# Substitutions in an antibody Fv against ZapA

The target was cell division protein ZapA from Bacteroidota: MDDVMKIHLLIDNERYPLTIRREDELLYRNAAKQIDNKLNKYRSRFPDFSPTRHWAMAALELAFENISMKDKNNTEPYQEKLKELTKEIEQYLSKNG

The starting Fv, with heavy (H:) and light (L:) chains each numbered sequentially, was: VH: EVQLVQSGAEVKKPGESLKISCKGSGYTDDFDTVGWVRQMPGKGLEWMGIIYAGDSDTRYSPSFQGQVTISADKSITTAYLQWSSLKASDTAMYYCAREVYDGDEDVLYWGQGTLVTVSS VL: DIVMTQTPLSSPVTLGQPASISCRSSQSLLSINGNNLTSWLQQRPGQPPRLLIYKVSDRFSGVPDRFSGSGAGTDFTLKISRVEAEDVGVYYCMQTLKWPLTFGGGTKVEIK

Predicted starting complex, target first:
């Protein structure tokens, strides 16, 4: 009931009709822009590559970023490393201070 | 009922700026693509550009890129087409068109048109 | 850009007789949804365009059933089964598959 809408996304100049939840509209539009930005980047860098190869490179970059975000959201190793560094700095300053 | 009301006819000289408007009424909460179409005297129709209401993403046809600016103010359901420096070749009828979904897609409503005349 | 080639440029028709307008696109208009994204517009003299047909064959609300659309891929046709005086005007096909959106050159329908 609540709250679907139909939109057109523009990806690589093609219009993609979708039915989405209204609350997700900006996410879908930003995702479409991100795809286009990466495609344009690879077309600029590698103008001699086929369109299929540009798409493959964009997809790889997106997949890598997604996997990297999952690793970043695990903050446990960072918190332990920060504690270690803080302790080392404090010991150094008290010794050499 | 869905209605698009455009601002009135304009008579201008080359080099002047102009901003015309297209105000929608009767429905505006669903996603909203508003576009502008030019019809030169005695000629056919040509898309100038579109704006996506959800994020104001704006796309122009290649021959109009850099020639005009399309914008929108969602709070008053209004889209705009503007020129910073008009040319005589800009003399034309300008229509706004708005997509409204009817179960599937691509149902277009049209404004009444704004005649722009640019002459020295 | 997808080029839409429309024929004839002019279609003088005897009142009550059929009219047929052809539109050919420079590439397939078949979307990933399985729909061909072709619309037909009517522009009566002195009036803005109005939608007649979308998705090749779906009539917009209020459009008489004497208007019908057909086609697929790159070839599309608008038919008026019995032309009436109010059908005088210019008819345009339009594709909505790819940006920039593009129109055919128009066909003027007149009563002879």
């Amino acid at each position: 009931m609540d709250d679907v809408m139909k939109i057109h996304l523009l990806i690589d100049n093609e219009r993609y009709p979708l039915t989405i939840r209204r609350e997700d509209e900006l996410l879908y539009r930003n995702a479409a822009k991100q795809i286009d930005n990466k495609l344009n980047k690879y077309r600029s860098r590698f103008p001699d590559f086929s369109p299929t190869r540009h798409w493959a490179m964009a997809a790889l970059e997106l997949a890598f970023e997604n996997i990297s975000m999952k690793d970043k959201n695990n903050t446990e190793p960072y918190q332990e490393k920060l504690k270690e560094l803080t302790k080392e700095i404090e010991q150094y300053l008290s010794k050499n201070g | 009922e869905v209605q698009l009301v455009q601002s009135g006819a304009e008579v201008k000289k080359p080099g002047e700026s102009l901003k015309i408007s297209c105000k929608g009424s009767g429905y505006t909460d669903d996603f909203d693509t508003v576009g502008w179409v030019r019809q030169m005297p005695g000629k056919g129709l040509e898309w100038m550009g579109i704006i996506y209401a959800g994020d104001s993403d704006t796309r122009y046809s290649p021959s109009f890129q850099g020639q005009v600016t399309i914008s929108a103010d969602k709070s008053i359901t209004t889209a705009y087409l503007q020129w910073s420096s008009l040319k005589a070749s800009d003399t034309a009828m300008y229509y706004c068109a708005r997509e409204v979904y009817d179960g599937d897609e691509d149902v277009l409503y049209w404004g009444q048109g704004t005649l722009v005349t640019v002459s020295s | 850009d997808i080029v839409m080639t429309q024929t004839p440029l002019s279609s003088p028709v005897t009142l009550g007789q059929p009219a047929s307008i052809s539109c050919r696109s420079s590439q397939s208009l078949l979307s990933i949804n399985g729909n061909n994204l072709t619309s037909w517009l009517q522009q009566r003299p002195g009036q803005p365009p109005r939608l007649l047909i979308y998705k090749v064959s779906d009539r917009f609300s209020g459009v008489p059933d004497r208007f019908s659309g057909s086609g697929a891929g790159t070839d599309f046709t608008l038919k008026i089964s019995r032309v009436e005086a109010e059908d005088v005007g210019v008819y345009y096909c339009m594709q909505t598959l790819k940006w920039p959106l593009t129109f055919g050159g128009g066909t003027k329908v007149e009563i002879k």

All structures and binding effects were predicted by computation, and none was measured experimentally.

## Trial 1: H:p.Asp32Trp/H:p.Gly54Tyr/H:p.Asp106Leu

The first trial put a larger, more hydrophobic side chain into each heavy-chain loop. The starting design, our first baseline, had no reliable placement on ZapA, so the old residues had no assignable partners. Computed binding went down. The variant could not be placed reliably either, which left the reason open.

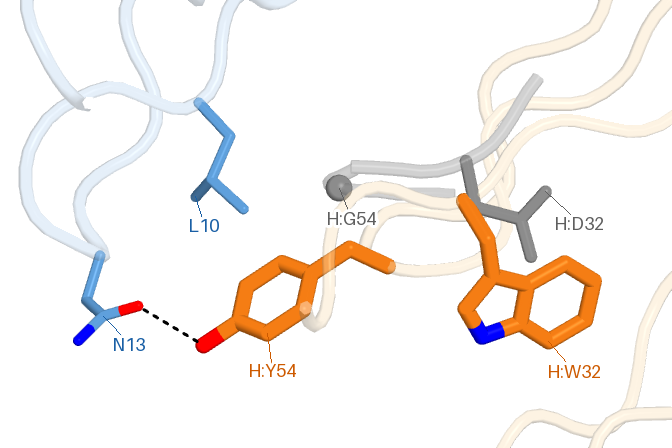
H:p.Gly54Tyr/H:p.Asp32Trp near target Leu10 and Asn13, with the old binder overlaid on the new pose, old side chains gray, new ones orange and target residues blue. In every panel, a dashed line is a polar contact in that particular model; the text counts only contacts that most of the models share.

## Trial 2: H:p.Asp30Thr/H:p.Asp106Leu

Next, aspartates with unknown partners in CDR-H1 and CDR-H3 became threonine and leucine. This pair came out behind in the prediction. Shedding two negative charges produced no trustworthy interface to interpret.

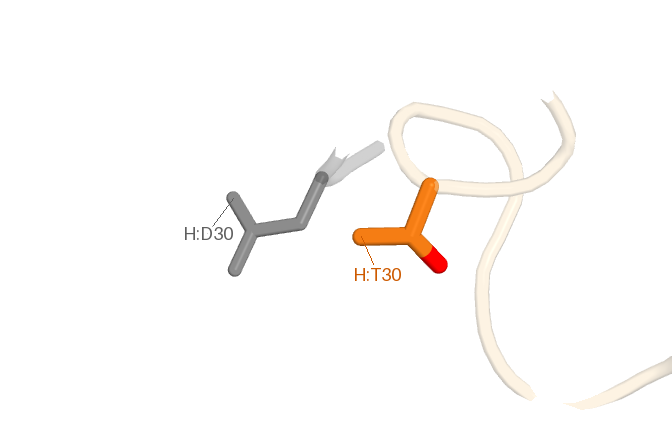
H:p.Asp30Thr, with the old binder overlaid on the new pose and no target residue near enough to draw.

## Trial 3: H:p.Asp30Asn/H:p.Arg59Thr

Here an acid in CDR-H1 and a base in CDR-H2, neither with known contacts, became neutral polar residues. Computed binding fell. With the pose still uncertain, no particular interaction could be blamed.

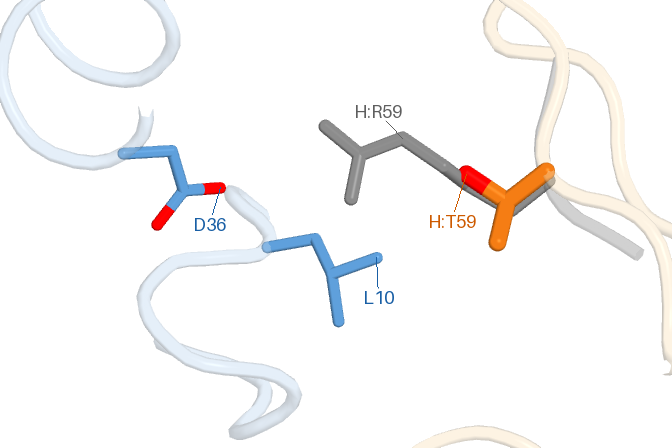
H:p.Arg59Thr with target Leu10 and Asp36.

## Trial 4: H:p.Asp106Leu/L:p.Leu37Gln/L:p.Thr96Asp

This trial removed an acid from CDR-H3, made a CDR-L1 leucine polar and added an acid to CDR-L3. What the original residues touched was unresolved. The variant finished behind the baseline in the prediction, without a dependable structure to say why.

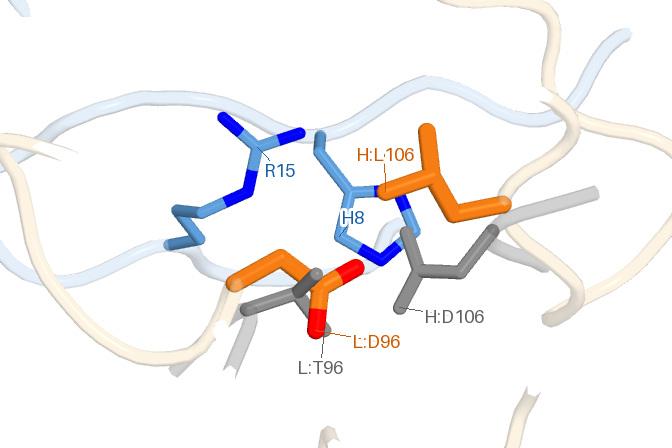
H:p.Asp106Leu/L:p.Thr96Asp with target His8 and Arg15.

## Trial 5: H:p.Glu99Leu/H:p.Glu105Ser

Two CDR-H3 glutamates, their partners likewise unknown, gave way to leucine and serine. Computed binding went down, and the less acidic loop brought no clear docking arrangement.

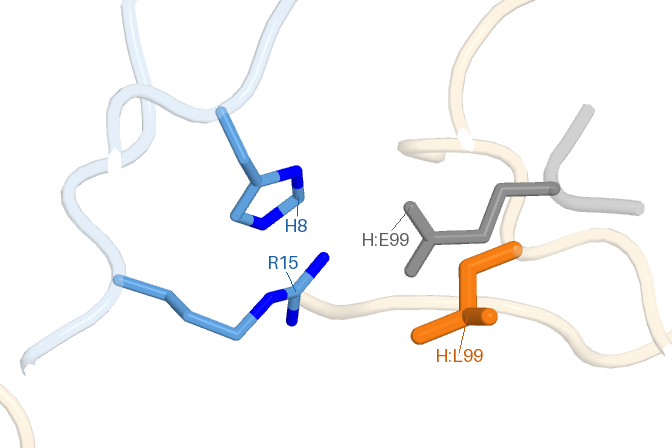
H:p.Glu99Leu with target His8 and Arg15.

## Trial 6: H:p.Tyr52Gln/H:p.Glu105Val/L:p.Trp99Tyr

CDR-H2 lost a ring, CDR-H3 lost a charge and CDR-L3 received a smaller aromatic, all at positions without established contacts. The prediction stayed about level, so the baseline was retained. The pose remained doubtful, and opposing effects could have cancelled.

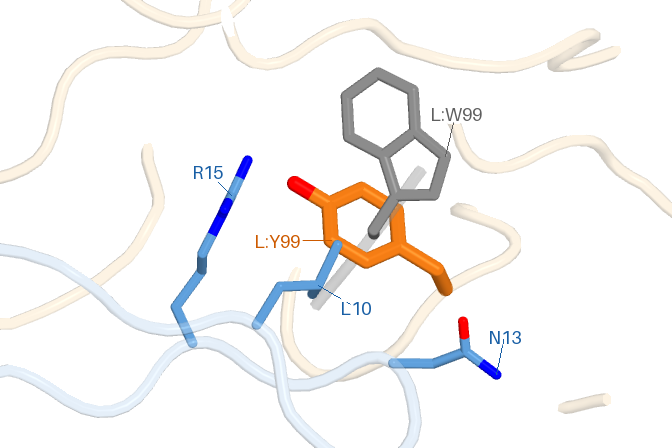
L:p.Trp99Tyr with target Leu10, Asn13 and Arg15.

## Trial 7: H:p.Ile50Pro/H:p.Tyr101Ser

Proline entered CDR-H2 and serine replaced a CDR-H3 tyrosine, again with no known contacts to go on. The design came out behind in the prediction. Proline can distort a strand and serine offers little packing surface, but no reliable pose supported either explanation.

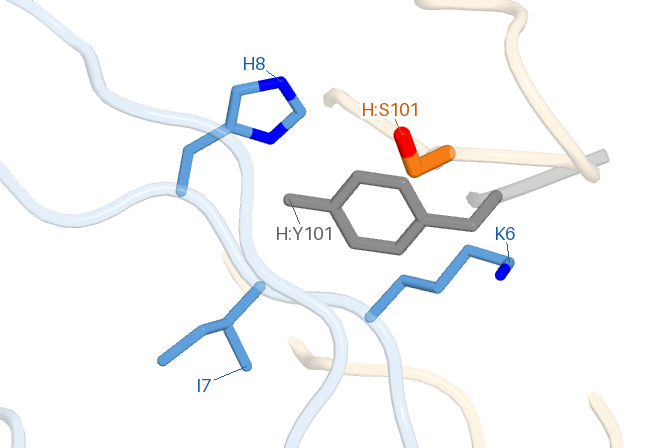
H:p.Tyr101Ser with target Lys6, Ile7 and His8.

## Trial 8: H:p.Phe31Tyr/L:p.Leu97Lys

This pair added a hydroxyl to a CDR-H1 ring and a positive charge to CDR-L3. Neither old residue had an identifiable partner. Computed binding went up, and both substitutions entered the baseline.

Now there was an interface to read. L:Lys97 lay against target Glu14 and made a backbone-to-backbone hydrogen bond with target Arg15, while H:Tyr31 had no consistent contact. A long, positive side chain plausibly suited that acidic spot on the target strand, although its effect was not separated from the tyrosine's.

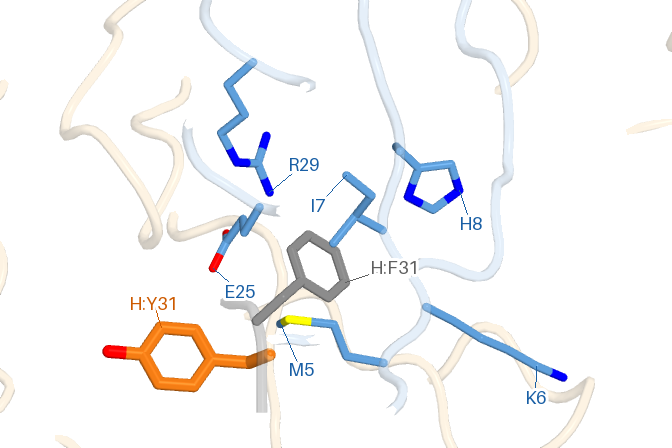
H:p.Phe31Tyr with target Met5, Lys6, Ile7, His8, Glu25 and Arg29.

## Trial 9: L:p.Leu37Glu/L:p.Trp99Leu

In CDR-L1, L:Leu37 had no persistent contact. In CDR-L3, L:Trp99 rested on target Leu10, its backbone hydrogen-bonded to that of target Asn13. With glutamate and leucine in their places, computed binding went up sharply, and this became the baseline.

L:Leu99 preserved those interactions and also packed against Asn13, whereas L:Glu37 only grazed target His8 and Pro17. Elsewhere, H:Tyr52 moved from target Arg29 to Leu10, L:Ser31 and L:Asn33 settled against Pro17, and L:Leu101 left target Arg15. The smaller leucine may have let the Fv seat better, but the glutamate could also have contributed.

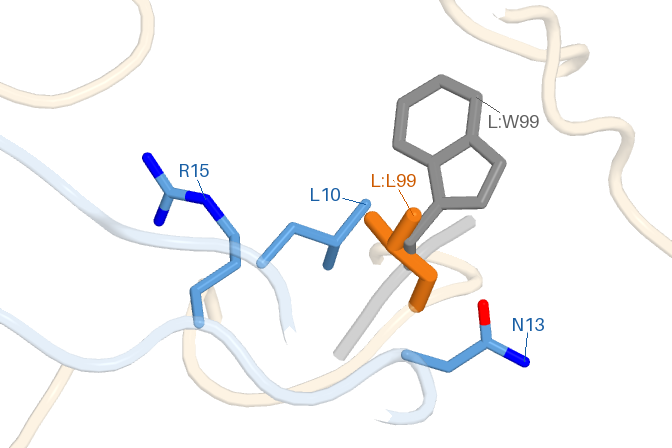
L:p.Trp99Leu with target Leu10, Asn13 and Arg15.

## Trial 10: H:p.Asp32Trp/H:p.Gly54Tyr/H:p.Asp102Glu

Aromatics replaced H:Asp32 and H:Gly54, which had no regular partners. Glutamate replaced H:Asp102 in CDR-H3, which had touched target Met5, hydrogen-bonded to the backbone of target Lys6 and formed a salt bridge with target Arg22. The trio came out ahead in the prediction and was carried forward.

H:Tyr54 reached Leu26 on a target helix, and H:Tyr101 gained packing against target Ile7 and His8. Neither H:Trp32 nor H:Glu102 held a stable contact. The new packing may have outweighed the lost interactions. Both aromatics had also appeared in the losing first trial, so their value probably depended on the accompanying residues.

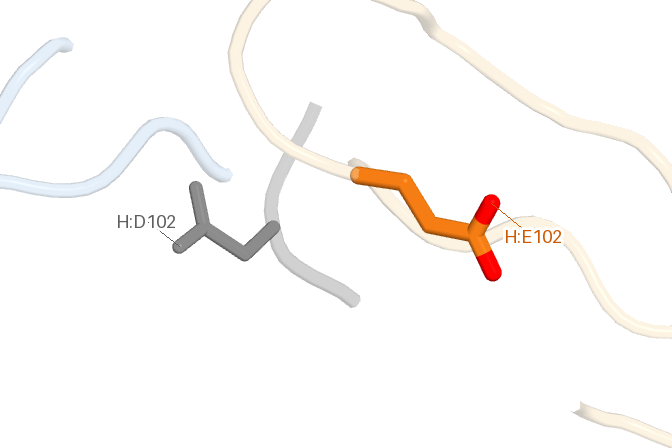
H:p.Asp102Glu, with the old binder overlaid on the new pose and no target residue within drawing range.

## Trial 11: H:p.Asp104Glu/L:p.Ser31Asn

H:Asp104 in CDR-H3 had a salt bridge to target Lys6, and L:Ser31 in CDR-L1 sat against target Pro17. When both were lengthened, computed binding went down.

The new residues kept those contacts. L:Asn33 traded packing on Pro17 for a hydrogen bond to its backbone, H:Tyr101 replaced L:Glu37 as hydrogen-bond partner of target His8, and L:Lys55 no longer sat near the like charge of Lys6. These mixed changes did not clearly explain the loss.

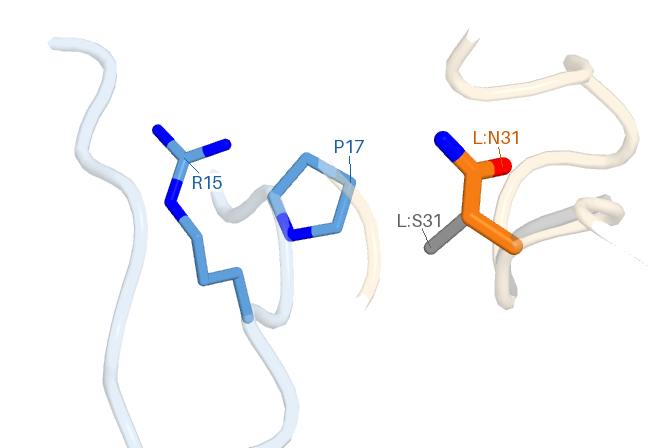
L:p.Ser31Asn with target Arg15 and Pro17.

## Trial 12: L:p.Thr96Trp/L:p.Lys97Asp

Both of these CDR-L3 residues had hydrogen-bonded to target Arg15 through their backbones, and L:Lys97 had also leaned on target Glu14. The tryptophan and aspartate version trailed the baseline in the prediction.

The backbone bonds survived, and L:Trp96 added packing against Arg15. However, L:Asp97 did not pack against Glu14, and L:Asn33 lost its packing on target Pro17. A short acid beside a target acid was a plausible liability, though the bulky tryptophan might have shared the blame.

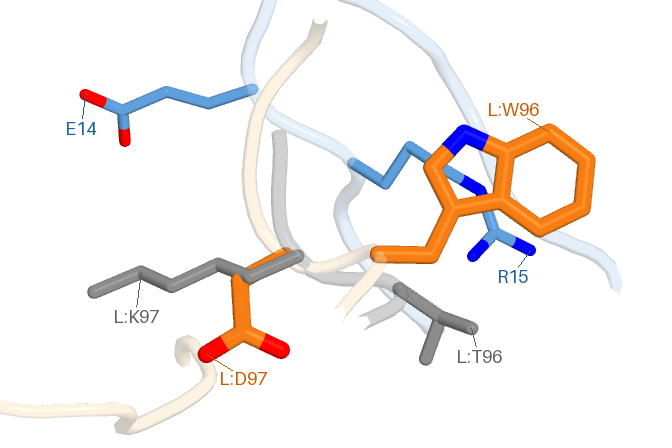
L:p.Lys97Asp/L:p.Thr96Trp with target Glu14 and Arg15.

## Trial 13: H:p.Asp104Glu/L:p.Asn36Ser

The acid paired with target Lys6 was lengthened again, while L:Asn36, which had no lasting contact, became serine. Computed binding was essentially unchanged, and the baseline stood. H:Glu104 maintained the salt bridge and L:Ser36 found no partner, suggesting that either acid could serve opposite Lys6.

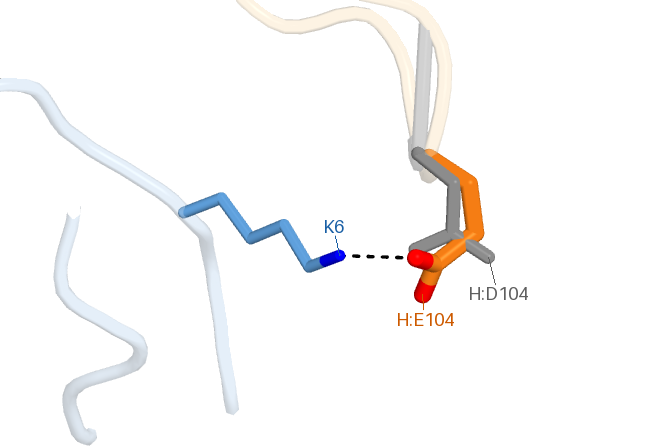
H:p.Asp104Glu with target Lys6.

## Trial 14: H:p.Thr33Glu/L:p.Ser31Asn

Glutamate replaced H:Thr33, which had no settled contact, and asparagine again replaced the serine against target Pro17. The prediction came out roughly even, and neither substitution was kept.

H:Glu33 engaged nothing consistently, and L:Asn31 stayed on Pro17. The rearrangements around target His8 and Pro17 from trial 11 recurred, so they alone seemed insufficient to explain that earlier loss.

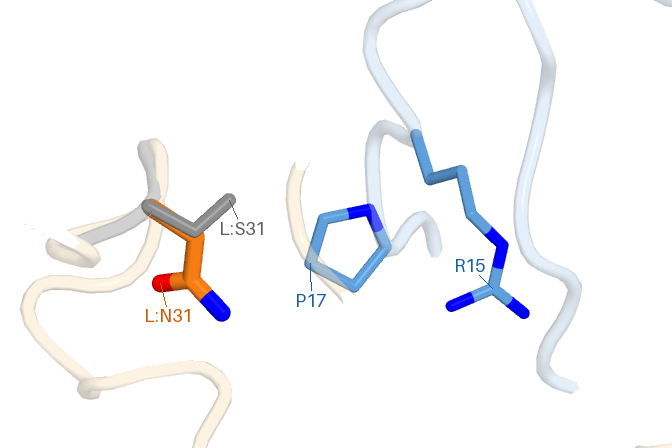
L:p.Ser31Asn beside target Arg15 and Pro17.

## Trial 15: H:p.Tyr54Leu/H:p.Glu102Tyr/H:p.Asp106Leu

Before these substitutions, H:Tyr54 lay on target Leu26, H:Glu102 had no firm contact and H:Asp106 just brushed target His8. Afterwards, computed binding went down steeply.

H:Leu54 touched target Glu25 and Leu26, but neither new CDR-H3 residue held on to ZapA. H:Tyr31 shifted from target Arg29 to Met5, H:Tyr52 regained Arg29, and H:Asp29 formed a salt bridge with target Arg22. Meanwhile, H:Arg59 lost its hydrogen bond to target Asn13, and H:Tyr101 lost its packing on target Ile7. The heavy chain had apparently settled less favorably, although no single substitution could be held responsible.

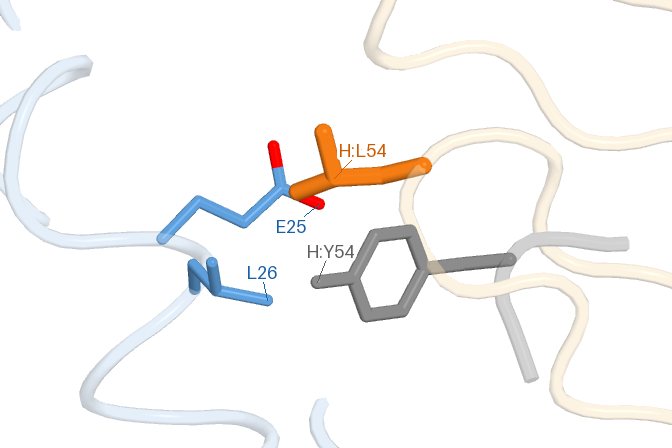
H:p.Tyr54Leu with target Glu25 and Leu26.

## Trial 16: L:p.Thr96Asp/L:p.Leu99Phe

Aspartate replaced L:Thr96, whose backbone bonded to target Arg15, and phenylalanine replaced L:Leu99, which fitted against target Leu10 and Asn13. The pair came out far behind in the prediction.

The backbone bonds persisted, and L:Asp96 and L:Leu101 gained packing on Arg15, while H:Tyr101 hydrogen-bonded to target His8. L:Phe99 kept Leu10 but no longer packed against Asn13. H:Arg59 also lost its bond to Asn13, and H:Tyr31 and L:Ser31 came off target Arg29 and Pro17, respectively. Phenylalanine thus echoed the earlier tryptophan, hinting that a ring fitted poorly here, though the added acid remained a possible cause.

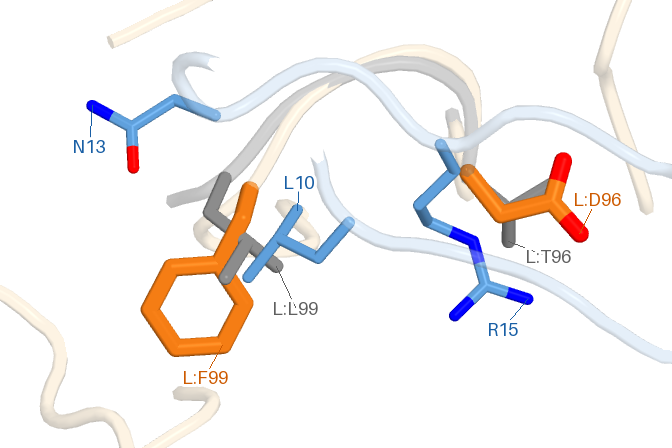
L:p.Leu99Phe/L:p.Thr96Asp with target Leu10, Asn13 and Arg15.

## The substitutions carried forward

The best design was the baseline from trial 10, combining H:p.Phe31Tyr/H:p.Asp32Trp/H:p.Gly54Tyr/H:p.Asp102Glu with L:p.Leu37Glu/L:p.Leu97Lys/L:p.Trp99Leu. It came out far ahead of the start in the prediction, with moderate confidence in its modelled interface.

Its sequence was: VH: EVQLVQSGAEVKKPGESLKISCKGSGYTDDYWTVGWVRQMPGKGLEWMGIIYAYDSDTRYSPSFQGQVTISADKSITTAYLQWSSLKASDTAMYYCAREVYEGDEDVLYWGQGTLVTVSS VL: DIVMTQTPLSSPVTLGQPASISCRSSQSLLSINGNNETSWLQQRPGQPPRLLIYKVSDRFSGVPDRFSGSGAGTDFTLKISRVEAEDVGVYYCMQTKKLPLTFGGGTKVEIK

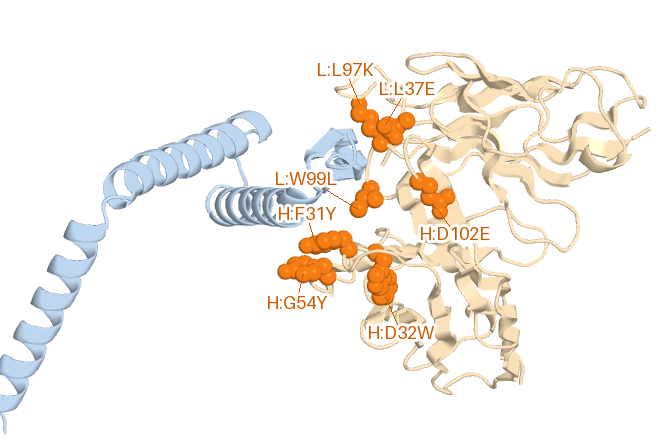
The whole final complex, with ZapA pale blue, the Fv pale orange and side chains that differ from the start as orange spheres.

## What the predictions favored against ZapA

First, the predictions favored a CDR-L3 whose backbone hydrogen-bonded to target Asn13 and Arg15 through L:Thr96, L:Lys97 and L:Leu99. Long, positive side chains, L:Lys97 and L:Lys98, lay against target Glu14, and the medium-sized aliphatic L:Leu99 fitted against target Leu10 and Asn13. Nearby, L:Ile32 met target Tyr16, while the small polar L:Ser31 and L:Asn33 covered target Pro17.

Second, they favored aromatic packing from the heavy chain. In the final model, H:Tyr31 lay on target Glu25, Leu26 and Arg29, H:Tyr54 on Leu26, H:Tyr52 on Leu10, and H:Tyr101 along target Lys6 to His8.

Third, the favored design matched the target's polar groups. H:Asp55 and H:Asp57 paired with target Lys33, H:Glu99 with Arg15, and H:Asp104 with Lys6. H:Arg59 paired with target Asp36 and hydrogen-bonded to Asn13, while L:Glu37 hydrogen-bonded to His8.

The predictions disfavored the combinations that put an acid at L:Lys97, returned a ring to L:Leu99, replaced L:Thr96 with an acid or tryptophan, or included H:p.Asp106Leu. Because substitutions always came in groups, each of these preferences remained an inference. Extra contacts alone did not ensure better computed binding: both large losses added some, while giving up the hold of H:Arg59 on target Asn13 and of H:Tyr31 on target Arg29.